Our target is an aspartyl protease, or possibly one domain of it, from an unclassified member of the Nitrososphaerota. The site is a patch of strands and loops next to a short helical stretch, and the binder is a nanobody.

Here is the target: MVMAMPLKMRGDTFFVECKLGGANKLDLLGVIDSGSSVSFLSETACERAKLKYKGSENKFMCIHGKGHRKIDARCYRGVIVVGTKAGSGTVYALDVRPTVNGMRVDAVLGRDILRHFRVTLDWREGTGWLEE

And here is the starting nanobody: QVKLQQSGGGLVQPGGSLRLSCAASESTFEFFDKGWYRQAPGNQRELVATITFGGITNYADSVKGRFTISRDNAKNTVYLQMNNLEPGDTAVYYCNLRIRGFDGDTDDYWGQGTQVTVSS

In silico complex, binder last:
């Protein structure tokens, strides 16, 4: 528990502060989404962090209440930091910043990132955390 | 591809000091864990010192109190300050940058090596 990153809840959704690193560093708000196999970033965040562009791929995206959508996602190489953990890899950009329960977010954290943590979500108490 | 350029080694008498430098061509340098390793002839490469992205340091027992790892994120450079050198510190020293990939693999990058020789 010493190394737990707290989550915030709004509505029925959990959010985490994270950092995005390319040639620039950004602080972002990200939504926890265990239903997505990959993580997504807003195109604006990718551009502002000056991530390395790597091409486009067709991806299925599943966002809360929206079902599966096939999108043509731009791919970037970057670093995402959650708490004290930094990880590198391919991230996928969305054209628009998603709005989740009234909050605009720049990151959707999928299982590619979440599987490296013990994830605790407690809707009853409105608390959660990621443990390293 | 990340490139690491080392400098600062050489020949020194016992009790002397050297400072090793390792400059990276990587803009995300700050987020890597950094380390120094050494290898004497006939031995396996061994850990000397590490500094995590978060600034937590770790040292081999044989160098504690004598060696200090530090970094300058603005210059993308990691340093090893080596004081009170002993003949047993003679080795080729390698810098390392390390970051975990989302896919489970660790990305490792190594410098070319710098000879340090401690001889009376």
């Amino acid at each position: 528990m010493v190394m737990a990153m707290p989550l915030k809840m709004r509505g029925d959704t959990f959010f985490v502060e994270c950092k995005l690193g390319g040639a620039n560093k950004l602080d972002l708000l990200g939504v926890i989404d265990s239903g997505s196999s990959v993580s997504f970033l807003s195109e604006t965040a990718c551009e502002r962090a000056k991530l390395k562009y790597k091409g486009s791929e067709n991806k299925f995206m599943c966002i809360h209440g929206k079902g599966h959508r096939k999108i043509d996602a731009r791919c970037y190489r970057g670093v995402i930091v959650v708490g004290t953990k930094a990880g590198s890899g391919t991230v996928y950009a969305l054209d628009v910043r998603p709005t989740v329960n009234g909050m605009r977010v720049d990151a959707v954290l999928g299982r590619d990132i979440l599987r490296h943590f013990r994830v605790t979500l407690d809707w009853r108490e409105g608390t959660g955390w990621l443990e390293e | 591809q990340v490139k690491l350029q080392q400098s600062g080694g050489g020949l020194v008498q016992p009790g002397g000091s050297l400072r090793l430098s390792c400059a990276a061509s990587e803009s995300t340098f700050e987020f890597f864990d950094k380390g120094w390793y050494r290898q004497a002839p006939g031995n396996q490469r061994e850990l000397v010192a590490t500094i995590t992205f978060g600034g937590i340091t770790n040292y081999a027992d044989s160098v504690k109190g004598r060696f200090t790892i530090s970094r300058d994120n603005a210059k993308n450079t990691v340093y090893l300050q080596m004081n009170n050198l002993e003949p047993g510190d003679t080795a080729v020293y390698y810098c390392n940058l390390r970051i975990r990939g989302f896919d489970g693999d660790t990305d490792d990058y190594w410098g070319q090596g710098t000879q340090v020789t401690v001889s009376s």

Numbering runs sequentially along each chain rather than following an antibody scheme. Nothing here is measured in a lab: the structures are predicted, and each effect is judged from the modelled interface.

At the outset, the nanobody's CDR1 lies against the target's G21, G22, K25, V79 and V81. CDR2 touches V81 and A86, while CDR3 runs along the strand around S88 and reaches I113 and H116. Substitutions are always in the nanobody, and we compare each design with the best so far, which we'll call the reference.

## Design 1: T28

We begin with T28→R in CDR1. The threonine rests against the target's G22 and V79.

The substitution is predicted to be deleterious, and we keep the starting design. The model cannot place the variant reliably, so we have no new contacts to read. A long, charged arginine may simply be a poor fit where a compact residue meets glycine and valine.

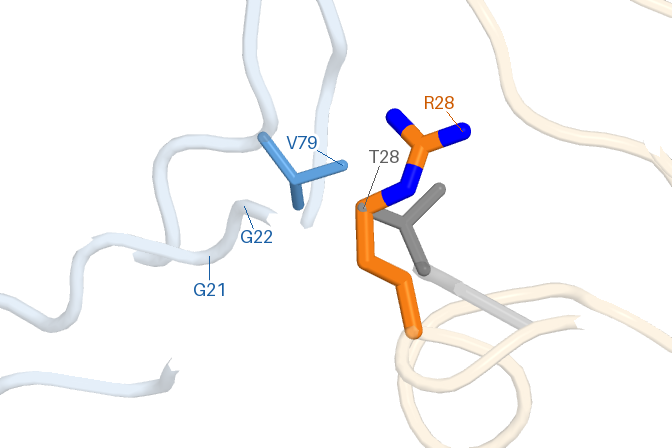
T28→R near the target's G21, G22 and V79, with the old side chain gray, the new one orange and target residues blue. In every panel, a dashed line is a polar contact in that particular model; the text counts only contacts that most of the models share.

## Design 2: S27, T28, F53 and F102

Next come S27→R, T28→I, F53→L and F102→S together. S27 only grazes the target's G22 and A23, T28 meets G22 and V79, and F53 lies on V81 and A86. F102, in CDR3, packs against I80, G87, S88, G89 and I113.

Computed binding goes down sharply, and no dependable binding mode emerges. Losing the well-packed ring at 102 is a plausible cause, but we cannot separate it from the other changes.

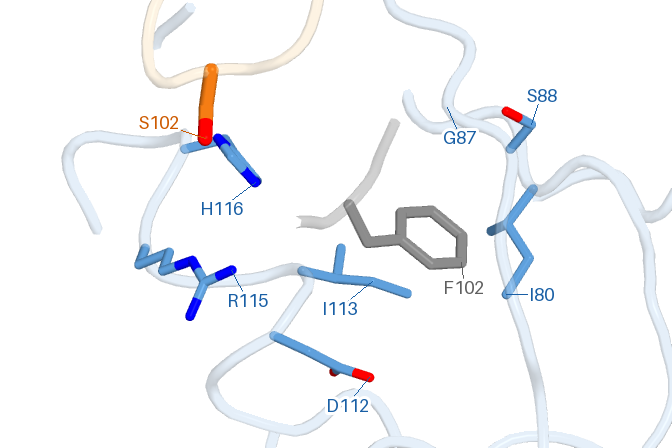
F102→S, overlaid on the reference pose, with the target's I80, G87, S88, I113 and H116.

## Design 3: F102

Now we make F102→W alone. Besides that packing, the phenylalanine uses its backbone to hydrogen-bond with the target's S88, R115 and H116.

Predicted affinity increases, and this becomes the reference. Tryptophan keeps those bonds and still touches I80, G87 and I113, while its packing now extends to K85, H116 and F117. It also hydrogen-bonds to the backbone of I80 and G87. The likely advantage is that an indole offers both a broader surface and an NH donor, which phenylalanine lacks. In CDR1, S27 gains a backbone hydrogen bond to the target's K25, while E30 loses its salt bridge to that lysine.

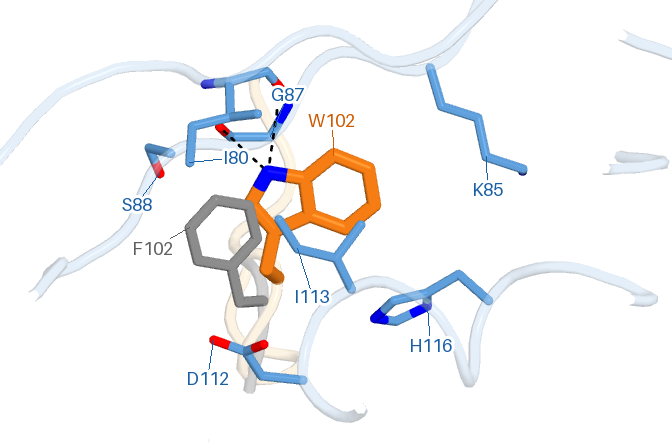
F102→W among the target's I80, K85, G87, I113 and H116.

## Design 4: F29, E30, W102 and D108

This design combines F29→D, E30→R, W102→L and D108→H. F29 and D108 have no stable contact with the target, E30 just brushes its K25, and W102 sits in the pocket we have just described.

It is a much poorer predicted binder, with no trustworthy pose. Leucine gives up the indole's size and donor, and arginine brings positive charge near K25. Either could contribute, as could the other substitutions.

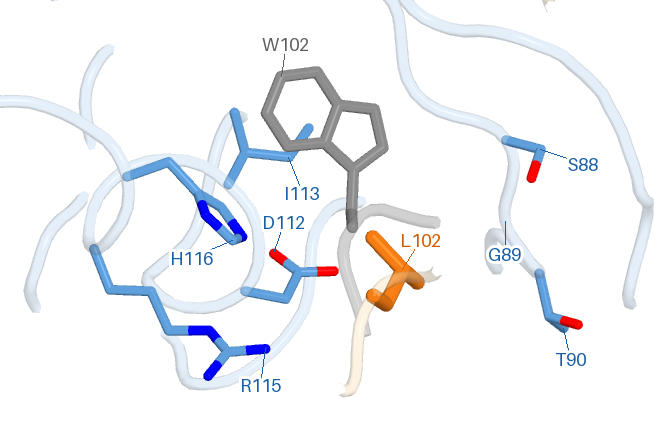
W102→L, overlaid on the reference pose, near the target's S88, G89, I113 and H116.

## Design 5: W102

What about W102→H by itself? The tryptophan lies against the target's I80, I113, H116 and F117 and hydrogen-bonds to the backbone lining the pocket.

Predicted affinity decreases steeply, and the model no longer settles on a pose. Histidine is aromatic and can donate a hydrogen bond, but it is smaller and more polar. We can infer that the pocket needs a large hydrophobic surface, which phenylalanine also supplies in part.

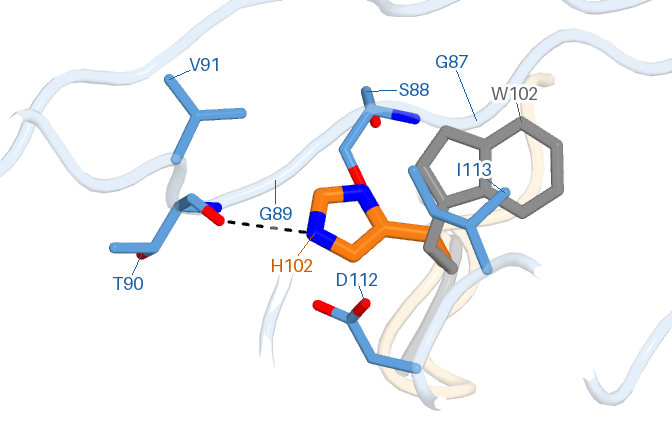
W102→H near the target's G87, S88, G89, D112 and I113.

## Design 6: T28, F31, I99 and R100

Here we have T28→S, F31→L, I99→D and R100→K. T28 touches the target's G22 and V79, and F31 covers G21, K25, V79 and V81. I99 leans on V79, G87 and S88, while R100 pairs its backbone with S88 and sits close to the similarly charged K85.

The combination is predicted to be strongly deleterious, and its placement is uncertain. Three substitutions reduce the hydrophobic surface around V79, which may be too much at once.

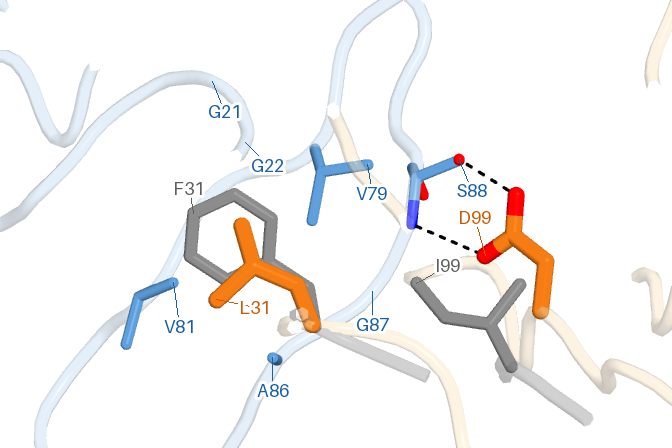
F31→L and I99→D near the target's G21, V79, V81 and S88.

## Design 7: I99

Let's take I99→D out of that set and try it alone. The isoleucine, again, contacts the target's V79, G87 and S88.

The change is predicted to be neutral, so the reference stands. Aspartate hydrogen-bonds to both the side chain and backbone of S88. The nanobody's F32 picks up V79, F31 reaches A86, and the E30 salt bridge returns. Against that, S27 loses its bond to K25, T28 leaves G22, and R100 loses its pairing with S88. These gains and losses appear to cancel, and the aspartate alone does not account for design 6.

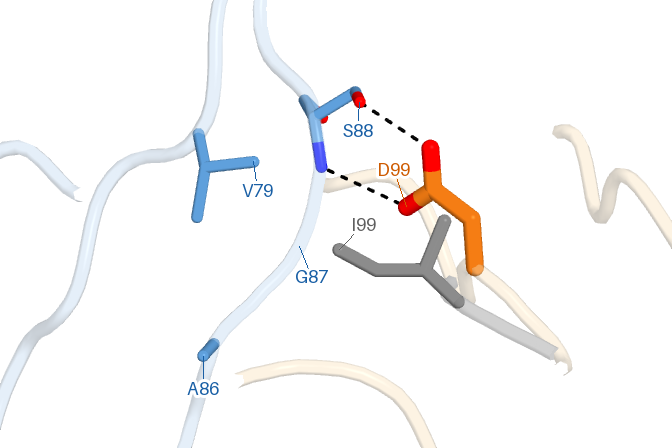
I99→D beside the target's V79, A86, G87 and S88.

## Design 8: D33, F53, R100 and D108

Now consider D33→P, F53→Y, R100→S and D108→N. Neither aspartate has a lasting target contact. F53 rests on the target's V81, T84 and A86, and R100 pairs with S88 while lying near K85.

Computed binding goes up, and we carry all four forward in a new reference. Serine keeps the backbone pairing without placing a positive charge next to K85. Y53 packs against T84, while P33 and N108 stay off the target. Nearby, F32 gains packing on V79 and A86, I99 gives up its packing, and E30 regains the salt bridge to K25. Relief of charge repulsion could help, as could a proline stiffening CDR1, but no single substitution can take the credit.

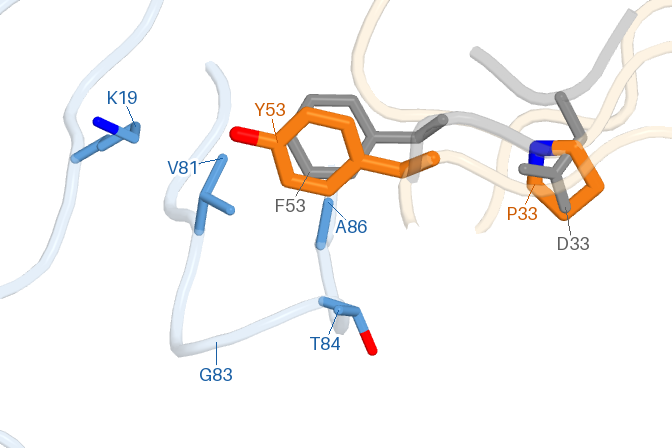
F53→Y and D33→P, with the target's K19, V81, G83, T84 and A86.

## Design 9: E30, F32, Y53 and D103

We try E30→R, F32→I, Y53→Q and D103→S. E30 forms the salt bridge with the target's K25, and F32 spreads over V79, A86, G87 and S88. Y53 touches T84, and D103 makes only glancing contact with R115.

Predicted affinity decreases greatly, leaving no credible pose. Reversing the charge opposite K25 and removing two aromatic rings are all reasonable suspects.

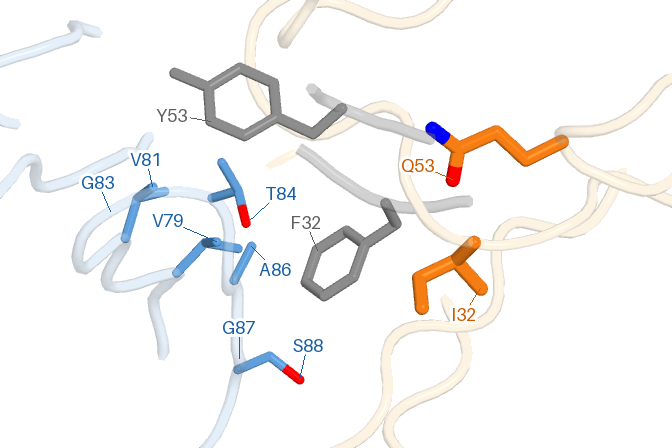
F32→I and Y53→Q near the target's V79, V81, T84, A86 and S88.

## Design 10: Y53

Y53→S replaces just the CDR2 tyrosine, whose contact is with the target's T84.

This is a poorer predicted binder. Serine makes no lasting contact, probably because it is too short to reach. W102 also loses its packing on the target's V82. It gains a backbone bond with S88, and S27 gains bonds to G22 and N24, but these evidently do not compensate.

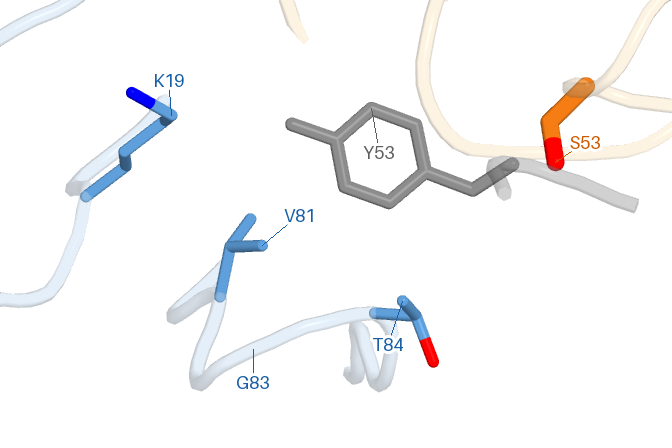
Y53→S near the target's K19, V81, G83 and T84.

## Design 11: Y53, I99, S100 and W102

Y53→F, S100→R and W102→F restore starting residues, and I99→G joins them. Y53 touches the target's T84, I99 skims S88, and S100 pairs with the S88 backbone. W102 occupies its pocket between I80, V82, I113 and F117.

Computed binding goes down a long way, and the pose becomes unreliable. Design 3 makes the loss of tryptophan a likely contributor. Arginine may also revive the repulsion with K85, and glycine may loosen CDR3.

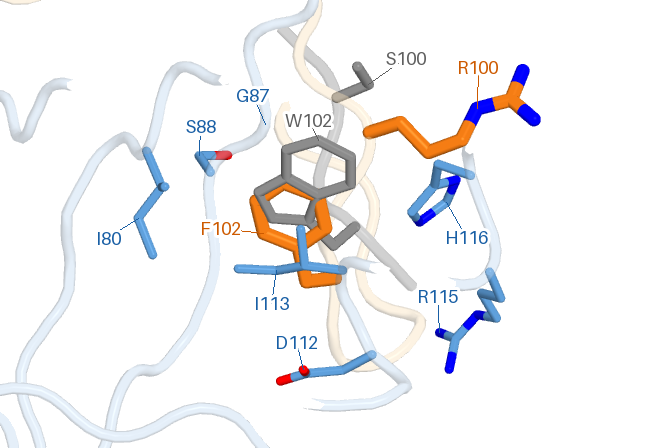
W102→F and S100→R near the target's I80, G87, S88, I113 and H116.

## Design 12: S100

With S100→W, we put a large ring on a residue whose contact is a backbone hydrogen bond with the target's S88.

The substitution is predicted to be highly deleterious. Yet the new tryptophan keeps that bond and packs against K85, A86, G87 and H116, so the contacts alone don't explain the drop. One clue is that W102 uses those same target residues, and it now loses V82, although it gains a backbone bond with S88. The two rings may be competing for space.

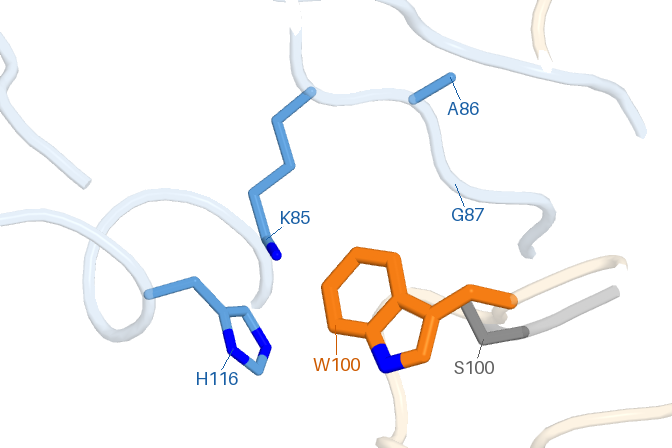
S100→W beside the target's K85, A86, G87 and H116.

## Design 13: Y53

We return to CDR2 for Y53→V, swapping the ring that touches the target's T84 for a small hydrophobic branch.

Predicted affinity decreases. Much as with serine, position 53 loses touch with the target, W102 loses V82, and S27 gains bonds to G22 and N24. Since a polar and a nonpolar short side chain behave alike, reach is probably what matters here.

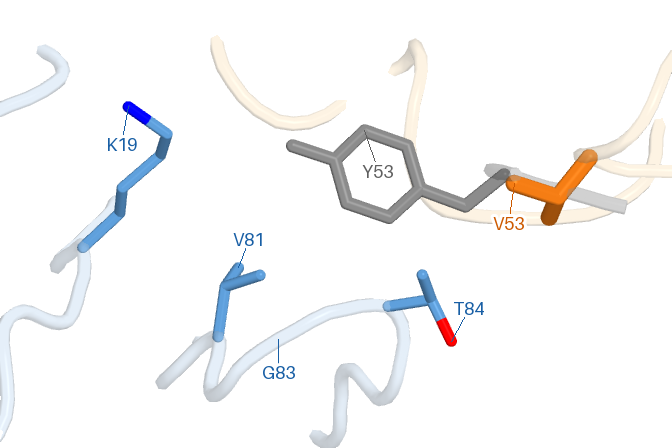
Y53→V near the target's K19, V81, G83 and T84.

## Design 14: T28, Y53, I99 and S100

This set is T28→I, Y53→F, I99→G and S100→L. In the reference, T28 sits against the target's G21 and V79, Y53 meets T84, I99 lightly touches S88, and S100 bonds to its backbone.

We get a far poorer predicted binder that the model cannot position with confidence. Extra bulk at 28 or 100 would fit the earlier single substitutions. However, Y53→F and I99→G also appear in design 11, so the cause stays open.

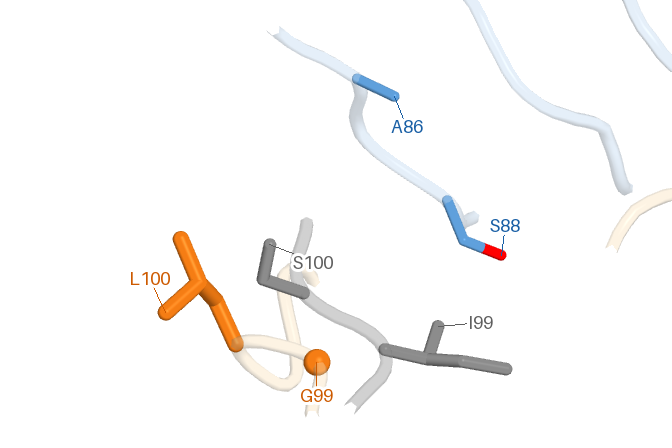
S100→L and I99→G, overlaid on the reference pose, with the target's A86 and S88.

## Design 15: D105

D105→R reverses a charge in CDR3, at a residue with no stable target contact.

This is predicted to be beneficial, and it becomes the reference. The arginine makes no stable contact either, so the interface offers no direct explanation. An effect on loop shape or longer-range electrostatics is possible, but that is conjecture.

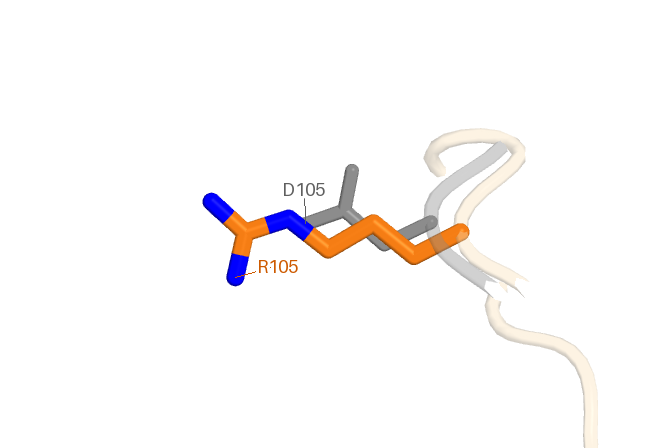
D105→R, with no target residue close enough to be drawn.

## Design 16: F32

Now F32→I is tested alone. The phenylalanine lies across the target's V79, A86, G87 and S88.

Computed binding goes down drastically, and the reference is retained. Isoleucine only brushes S88. The nanobody's S27 loses its bonds to G22 and K25, and T28 loses G21. New contacts from F31 to G21, and from I99 and G101 to S88, don't make up for it. The flat ring seems to cover this strand in a way a branched chain cannot, and its loss may also have contributed in design 9.

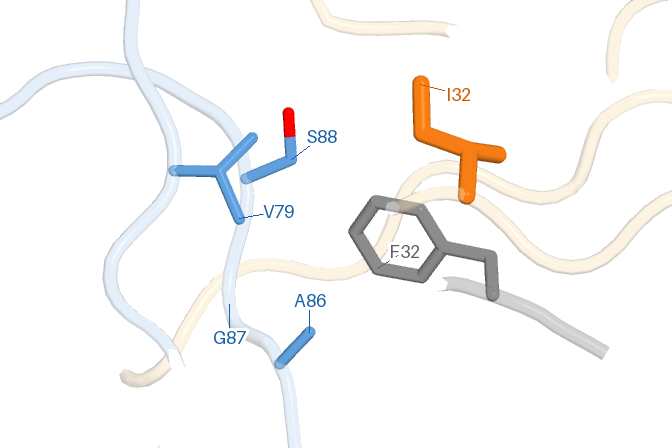
F32→I over the target's V79, A86, G87 and S88.

## What the predictions favor

The best design overall is design 15, carrying D33→P, F53→Y, R100→S, F102→W, D105→R and D108→N. It is a far better predicted binder than the start, and its interface is modelled with confidence.

Its sequence is: QVKLQQSGGGLVQPGGSLRLSCAASESTFEFFPKGWYRQAPGNQRELVATITYGGITNYADSVKGRFTISRDNAKNTVYLQMNNLEPGDTAVYYCNLRISGWDGRTDNYWGQGTQVTVSS

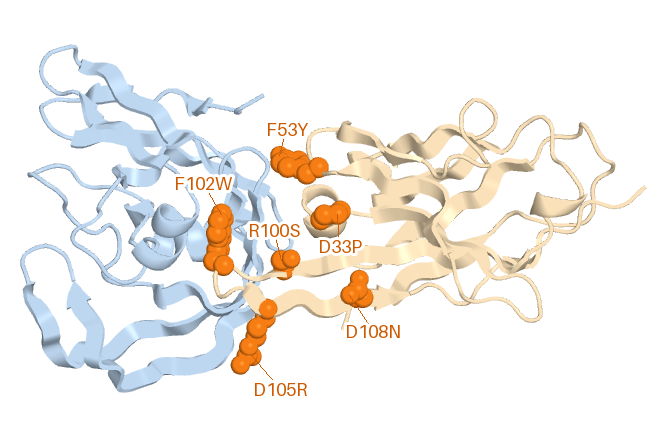
The whole final complex, with the target pale blue, the nanobody pale orange and side chains that differ from the start as orange spheres.

So what does this target want? The predictions favor aromatic side chains at three nanobody positions. Tryptophan at 102 fills the pocket formed by the target's I80, V82, I113, H116 and F117, and hydrogen-bonds to the I80 backbone. Phenylalanine at 32 covers V79 and A86 through S88. Tyrosine at 53 is long enough to reach V81 and T84.

Around these, the preferred design has a compact threonine at 28 and a small serine at 100, whose backbone pairs with the target's S88. F31 packs on V79 and V81, and E30 forms a salt bridge with K25, though neither is tested alone. Position 99 tolerates aspartate in the one background where it is isolated, and arginine is favored over aspartate at 105 for reasons we can't see.

The predictions argue against smaller residues at 32, 53 and 102, against arginine at 28, and against tryptophan at 100, where added contacts come with much weaker computed binding.